Mutating an antibody Fv against a bacterial DUF5615 domain-containing protein

The target, a DUF5615 domain-containing protein: MSPKYLIDVNLPYYFSFWNNPEYIHQLDIERTAKDSDIWSYAQRGAMTIVTKDSDFSNRMLVSLPPPRVIHFRVGNITMKAFHSLVAGIWNEAIELSENYKLVVIFDDKIEAFN

The starting Fv, numbered sequentially along each chain: VH: QVQLVQSGAEVKKPGASVKVSCKASGYTFFFYIIHWVRQAPGQGLEWMGRINPFFPKTKYAPRLQDRVTMTRDTSTSTVYMELSSLRSEDTAVYYCARYESPFFPGYWGQGTTVTVSS VL: DVVMTQSPLSLPVTLGQPASISCKSSQSLLDSDGIPITHWFQQRPGQSPRRLIYKVSFRSSGVPDRFSGSGSGTDFTLKISRVEAEDVGVYYCMQDLDGLGTFGQGTRLEIK

Predicted complex (target, then binder):
């Protein structure tokens, strides 16, 4: 059994929406891993990278899956606001990620790209 | 059913080397770090090092780094810990363990007793 | 290198009463995102160790909620709100700074 989603280092470690075996956090892989290492790891496992880092989404635009990317572009918000945002959109984001190589989450919309 | 199964007990003389194996099953071997921890008789736990089998990438305790080597074999889902220049102080039970993620209970091998005596 | 010092080393406790174990590090144990990187392990008599607490305060799967961890900087604490007979064993704190680990000396918890 392998995880489906890789949570990058800049997202919460303990979080109710990725608190099960489908998720692996970068802190449990290699704390100082380069973005290229995370990409290779996710590619090997056919995972979706969940990130705040535009470098992953920029790379996804010019690449073929795997991996896939979910990119949070929500600015600097509190953990409570982030939890509320994710509570409203997470099921939709993961469904879109099954059919699109890149999903970008804004505070007021979701966009998906192939 | 995650399991870590270790090789059997070893008796060695000072100056020799020992190589302990740890075969993983029940999960995707590549994606999870394996730690090595030892426990001398009547003593506490001593962390020896870890290996991420994907890269692979290792980190070793500074006290042991000149004598310890950790490797893996992806075809058999097995990690190895080799300790060289053995001393009587290296007599211990050696454990492999996977305990990085809070979403899984920690998984420990059954332990391998290594006895160093002349 | 980092030294982890536990106290007490021996802890007799009456069943049903709380227990508290302290762990001090020789230097601050924060990772790159400011999360303290101290873990707690339990070793019951005759068994392999198991992890109780990950990264200061997060319980591992299957660990009862009577176990809790706290702390910051150099001072960390494991608490058991009500000790049960199955809690007998040795408890270790462990730091994990940038992937390099160090265990404390252990605290032997016994029922008196």
């Amino acid at each position: 059994m392998s995880p489906k989603y890789l949570i990058d280092v800049n997202l919460p470690y303990y979080f109710s929406f990725w608190n099960n075996p489908e998720y692996i956090h970068q802190l449990d892989i290699e704390r100082t891993a380069k973005d290229s290492d995370i990409w290779s790891y996710a590619q090997r496992g056919a995972m979706t990278i969940v990130t705040k880092d535009s470098d992953f989404s920029n790379r996804m635009l010019v690449s073929l899956p795997p991996p896939r990317v979910i990119h949070f572009r929500v600015g600097n918000i509190t953990m409570k606001a982030f939890h509320s945002l994710v509570a409203g959109i997470w099921n939709e984001a993961i469904e879109l990620s099954e059919n699109y190589k890149l999903v970008v989450i804004f505070d007021d919309k979701i966009e998906a790209f192939n | 059913q995650v399991q870590l199964v270790q090789s059997g007990a070893e008796v060695k003389k000072p100056g020799a080397s020992v190589k302990v194996s740890c075969k993983a099953s029940g999960y995707t071997f590549f994606f999870y770090i394996i730690h090595w921890v030892r426990q001398a008789p009547g003593q506490g736990l001593e962390w020896m090092g870890r290996i991420n089998p994907f890269f692979p990438k290792t980190k070793y305790a500074p006290r042991l780094q000149d004598r310890v080597t950790m490797t893996r074999d992806t075809s058999t889902s097995t990690v190895y810990m080799e300790l060289s220049s053995l001393r009587s102080e290296d007599t211990a039970v050696y454990y492999c363990a996977r305990y990085e993620s809070p979403f899984f209970p920690g998984y420990w091998g059954q332990g391998t007793t290594v006895t160093v005596s002349s | 290198d980092v030294v982890m010092t536990q106290s007490p080393l021996s802890l007799p406790v009456t069943l049903g009463q709380p227990a508290s174990i302290s762990c001090k590090s020789s230097q601050s144990l924060l990772d790159s995102d400011g999360i303290p990187i101290t873990h707690w392990f339990q070793q019951r008599p005759g068994q392999s160790p198991r992890r109780l607490i990950y990264k200061v305060s997060f319980r591992s799967s299957g660990v009862p909620d009577r176990f809790s961890g706290s702390g910051s900087g150099t001072d960390f604490t494991l608490k058991i709100s009500r000790v049960e007979a199955e809690d007998v064993g040795v408890y270790y704190c462990m730091q994990d700074l940038d992937g390099l680990g160090t265990f404390g000396q252990g605290t032997r918890l016994e029922i008196k």

All structures and effects on binding here are computed predictions, not measurements.

Mutant 1 combines VH T28N, Y32P and F55L with VL D96P. VH Phe55 rests against target Ile29 and Asp37; the other three only graze the target. The variant looks like a worse predicted binder than the incumbent, the starting design. The pose shifts, VH Leu55 trades target Ile29 for Glu30, and VH Phe31 loses target Arg44 and Gly45. These changes may outweigh a new hydrogen bond from VH Asn28 to target Ser2.

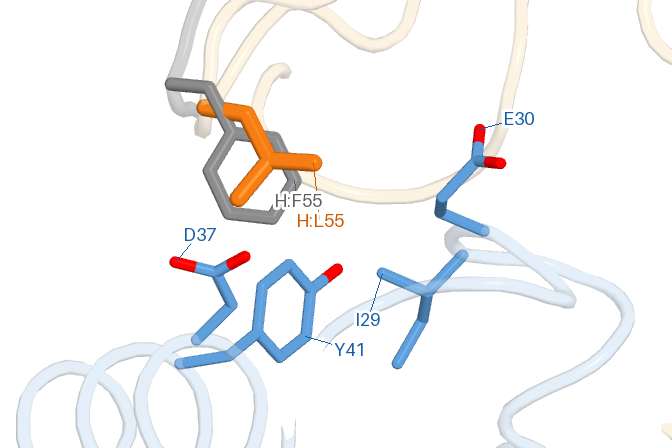
VH F55L, old side chain gray and new orange, with target Ile29, Glu30, Asp37 and Tyr41 in blue. The close-ups each come from a single predicted structure, whose polar contacts are dashed; the text goes by what most predictions agree on, which may be fewer bonds.

Mutant 2, VH K59L, replaces a CDR-H2 lysine that brushes target Glu30. It is predicted to bind much like the incumbent and is not kept. The leucine finds no lasting contact, suggesting that the lysine contributes little.

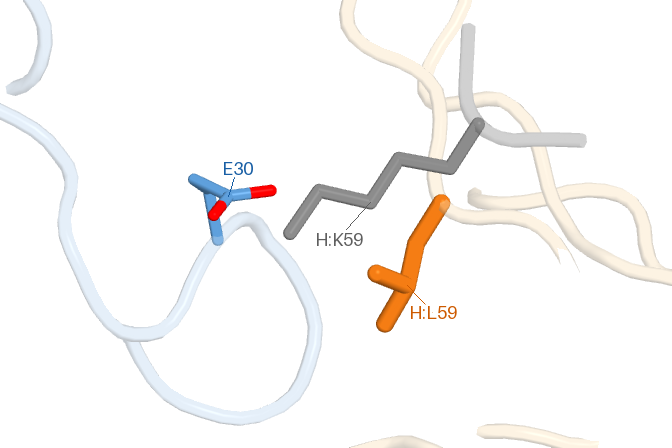
VH K59L with target Glu30.

Mutant 3, VH P102K, changes a CDR-H3 proline lightly touching target Tyr13 and Asp28. The mutation leaves predicted binding about as it is, and the incumbent stays. The lysine hydrogen-bonds to target Asn19 and CDR-H2 gains polar contacts, but lost packing on target Pro21 and Tyr13 may cancel the benefit.

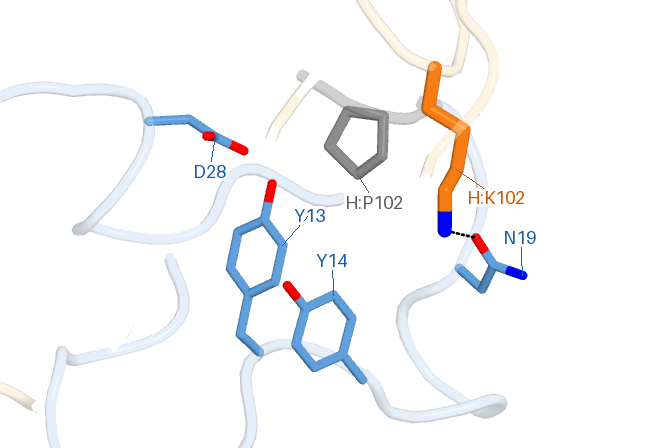
VH P102K with target Tyr13, Tyr14, Asn19 and Asp28.

Mutant 4, VH S101E, alters a CDR-H3 serine that skims target Asp28. Were the binder to adopt it, the expected result would be weaker binding. The glutamate finds no stable partner, plausibly because the target's aspartate repels it.

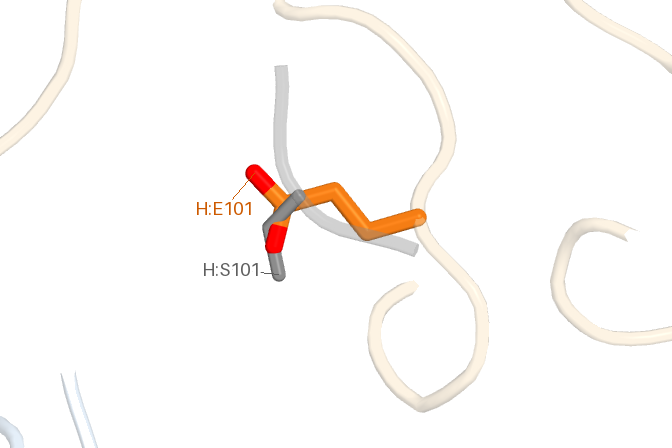
VH S101E, with the old binder overlaid on the new pose and no target residue near enough to draw.

Mutant 5 joins VH Y27W, F31Y and S101K with VL F58I. VH Phe31 nestles among target Ser2, Tyr41, Arg44, Gly45 and Met47; the others make glancing contacts. This variant looks like a far worse predicted binder than the incumbent. It cannot be placed reliably on the target, so contacts cannot explain the drop or single out a mutation.

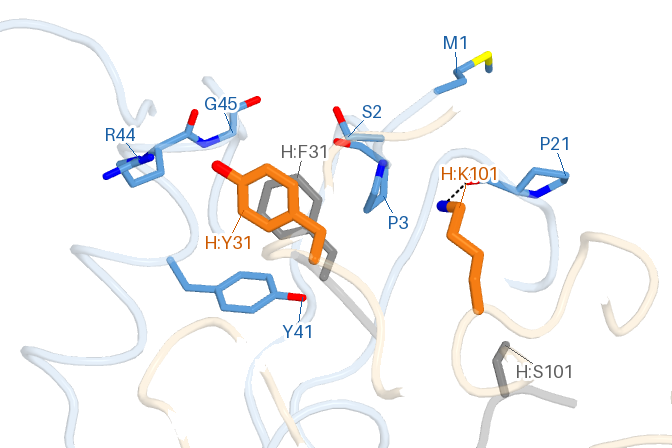
VH F31Y and S101K with target residues including Ser2, Tyr41, Arg44 and Gly45.

Mutant 6 carries VH R50Y and F103I with VL Y54L and F58W. VH Arg50 forms a salt bridge with target Glu30, and VH Phe103 lies on target Asn19 and Asn20. VL Tyr54 engages target Tyr13 and Asp28, while VL Phe58 grazes target Tyr14. Modelled binding is looser than the incumbent's. The new isoleucine and tryptophan both pack, but the salt bridge becomes a hydrogen bond and VL Leu54 loses both of the tyrosine's partners. Either loss could be responsible.

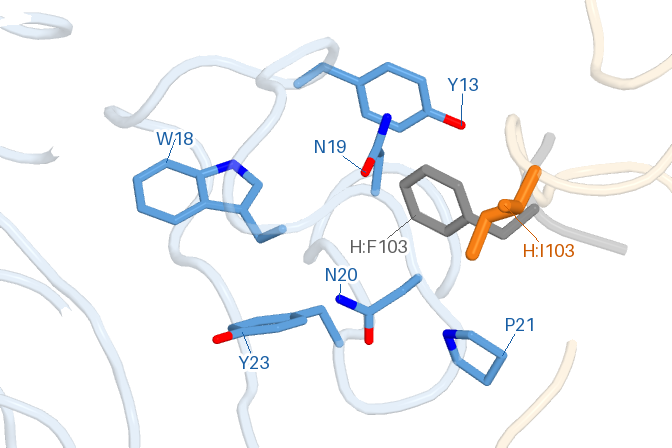
VH F103I with target residues including Asn19, Asn20 and Pro21.

Mutant 7, VH E100Q, neutralizes a CDR-H3 glutamate close to target Asp28. The mutation strengthens predicted binding, giving a new incumbent. The glutamine packs against that aspartate, while VH Tyr32 and Ile33 settle onto target Pro3 and Ile29, respectively. The amide probably removes charge repulsion while preserving the side chain's reach.

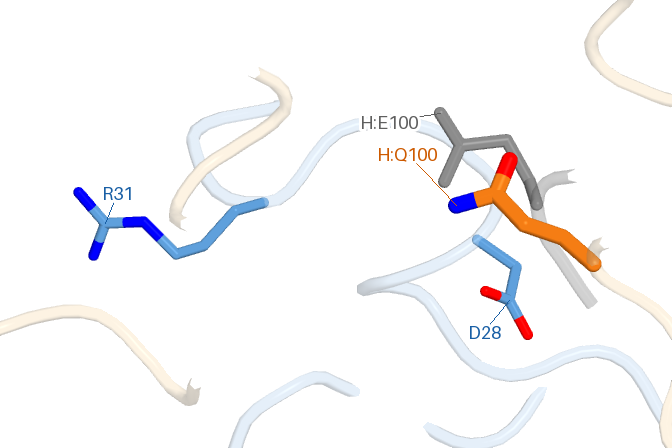
VH E100Q with target Asp28 and Arg31.

Mutant 8, VH Y32I, replaces the CDR-H1 tyrosine now resting on target Pro3 and Ile24. Adopting it would cost the binder some predicted affinity. The isoleucine holds no steady contact, and VH Ile33 leaves target Ile29. Despite new packing elsewhere, a short, branched side chain seems a poor substitute for the ring.

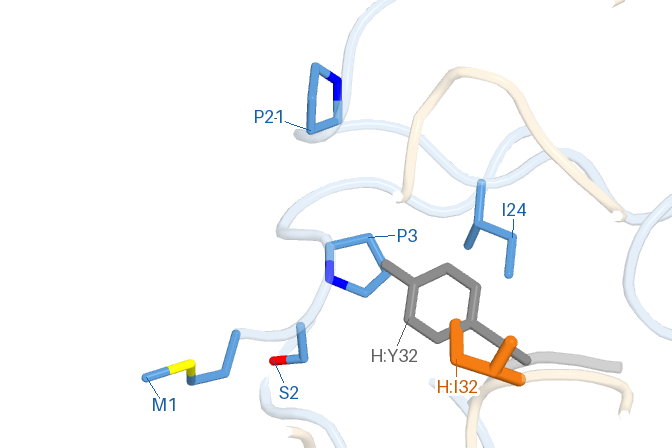
VH Y32I with target Met1, Ser2, Pro3, Pro21 and Ile24.

Mutant 9 combines VH N52A, P56D and Q100E with VL D98E. VH Asn52 hydrogen-bonds to the backbone of target Ile29, VH Gln100 meets target Asp28, and VL Asp98 pairs with target Arg31; VH Pro56 has no regular partner. The variant looks far worse than the incumbent in computed binding. All three interactions fade or vanish. Restoring the acid at VH 100 probably contributes, though its share is unknown.

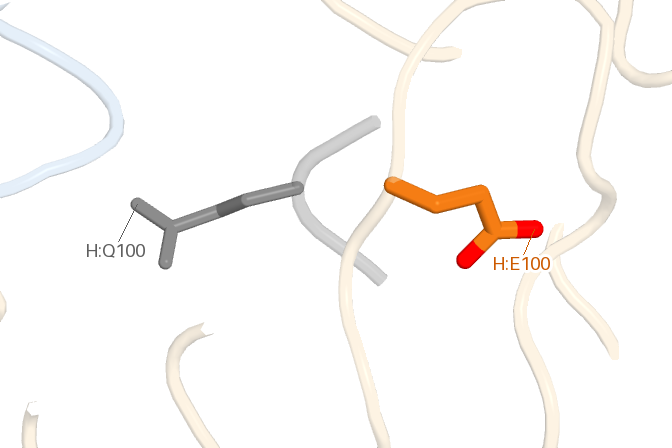
VH Q100E, with the old binder superimposed on the new pose and no target residue within drawing range.

Mutant 10, VL G99D, replaces a CDR-L3 glycine with no stable target contact. It is predicted to bind more tightly and becomes the incumbent. The aspartate lies near target Glu30, a like charge, while target Arg31 switches its salt bridge from VL Asp98 to VL Asp31. These contacts do not readily explain the gain.

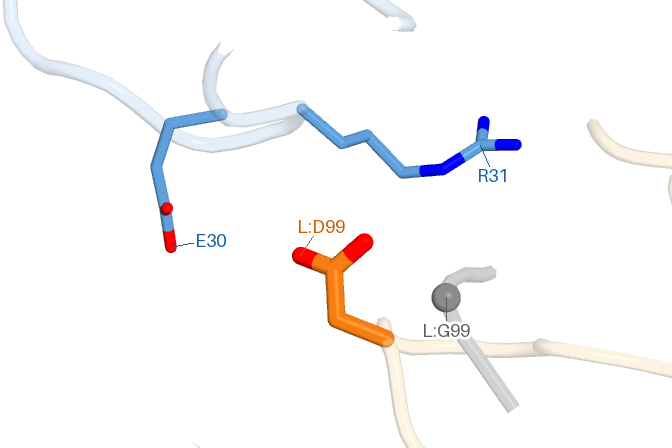
VL G99D with target Glu30 and Arg31.

Mutant 11, VH F103S, removes a CDR-H3 ring covering target Asn19, Asn20 and Pro21. The mutation leaves modelled binding roughly unchanged and is not kept. The serine touches target Asn20 and hydrogen-bonds to its backbone, while other contacts come and go. A large hydrophobic group appears dispensable here.

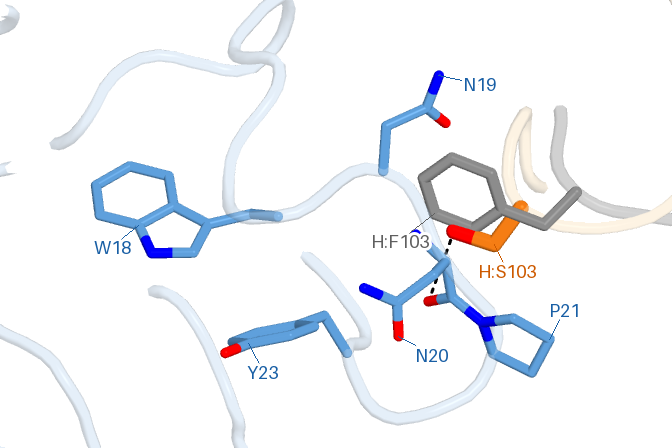
VH F103S with target Trp18, Asn19, Asn20, Pro21 and Tyr23.

Mutant 12 brings VH T28A and F30I together with VL D33Q and I37E. VH Thr28 hydrogen-bonds to target Ser2, and VH Phe30 leans on target Arg44. In CDR-L1, VL Asp33 grazes target Val9 and VL Ile37 has no steady partner. With all four in place, the predicted result is improved binding, and the set is carried forward. VL Gln33 hydrogen-bonds to the target backbone at Val9, Leu11 and Tyr13, and VL Glu37 takes over the salt bridge to target Arg31. VH Ala28 sits against target Met1 and Ser2, and VH Ile30 retains target Arg44. The VL contacts offer a plausible explanation, but no mutation is tested alone.

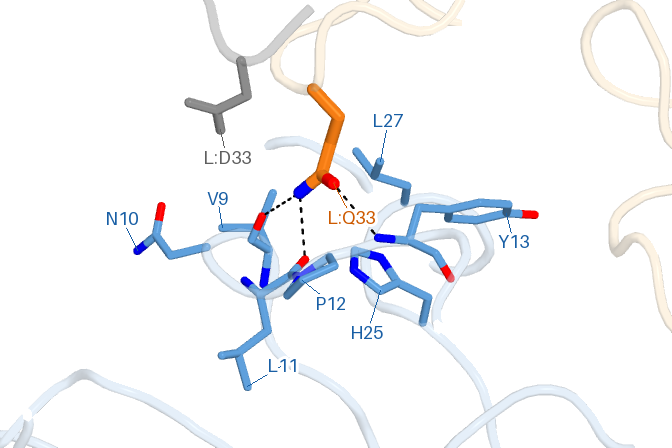
VL D33Q with target residues including Val9, Leu11, Pro12, Tyr13 and Leu27.

Mutant 13, VL Y54H, changes a framework tyrosine that packs against target Tyr13 and hydrogen-bonds to target Tyr14 and Asp28. In prediction, it looks neither better nor worse than the incumbent, which stays. The histidine packs and hydrogen-bonds at target Tyr14, so another polar ring apparently suffices.

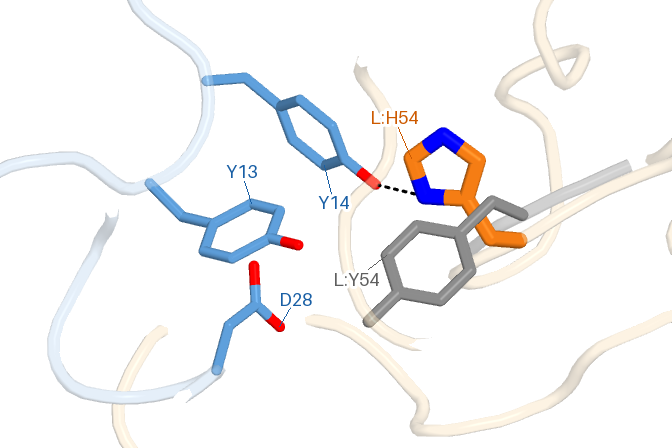
VL Y54H with target Tyr13, Tyr14 and Asp28.

Mutant 14 combines VH Y32F, N52A and F103P with VL D99G. VH Tyr32 contacts target Pro3 and Ile24, VH Asn52 bonds to target Ile29, and VH Phe103 spans target Asn19 to Pro21. VL Asp99 now forms a salt bridge with target Arg31. Predicted binding is far looser. VH Phe32 and Pro103 preserve most of the packing, but the backbone hydrogen bond and the salt bridge disappear. Both mutants containing VH N52A fall sharply, which implicates the asparagine without isolating it.

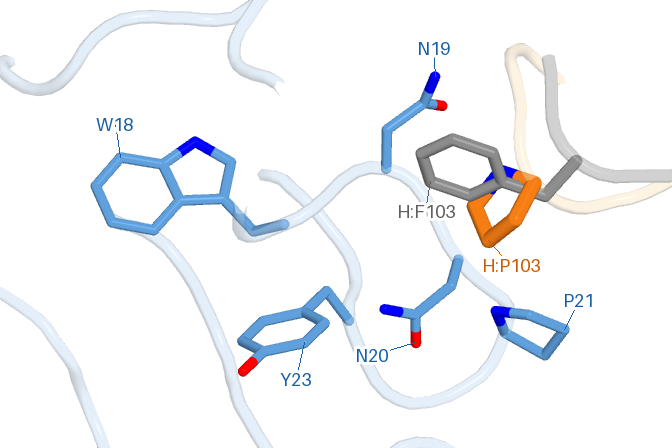
VH F103P with target Trp18, Asn19, Asn20, Pro21 and Tyr23.

The best design is mutant 12, carrying VH T28A, F30I and E100Q with VL D33Q, I37E and G99D. Its interface is confidently modelled, and it is predicted to bind far better than the start.

Its sequence: VH: QVQLVQSGAEVKKPGASVKVSCKASGYAFIFYIIHWVRQAPGQGLEWMGRINPFFPKTKYAPRLQDRVTMTRDTSTSTVYMELSSLRSEDTAVYYCARYQSPFFPGYWGQGTTVTVSS VL: DVVMTQSPLSLPVTLGQPASISCKSSQSLLDSQGIPETHWFQQRPGQSPRRLIYKVSFRSSGVPDRFSGSGSGTDFTLKISRVEAEDVGVYYCMQDLDDLGTFGQGTRLEIK

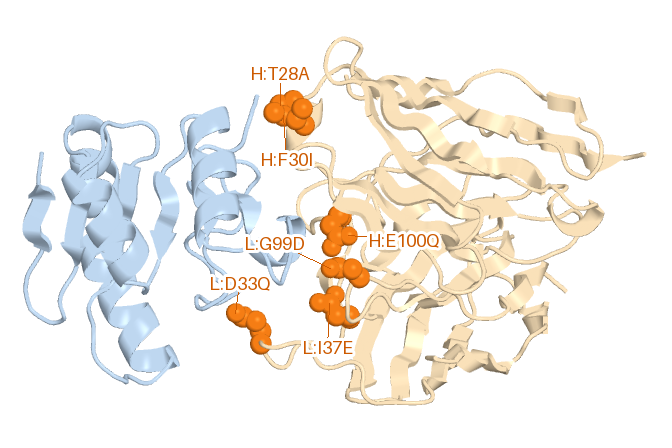
The final complex, target pale blue and binder pale orange, with side chains that differ from the start as orange spheres.

Against this target, the predictions favor aromatic packing combined with well-placed polar groups. VH Phe31, Phe54 and Phe55 cover the target's helical surface from Asp37 to Gly45, and VH Tyr32 reaches target Pro3 and Ile24. Amides at VH 52 and VL 33 bond to the target backbone, while a neutral amide at VH 100 suits target Asp28. Basic VH Arg50 and Lys57 meet target Glu30 and Asp37, and acids at VL 37 and 99 meet target Arg31. VH 59, 102 and 103 tolerate some change, and VL 54 accepts tyrosine or histidine. The predictions disfavor glutamate at VH 100 or 101, isoleucine at VH 32 and, less certainly, removing VH Asn52.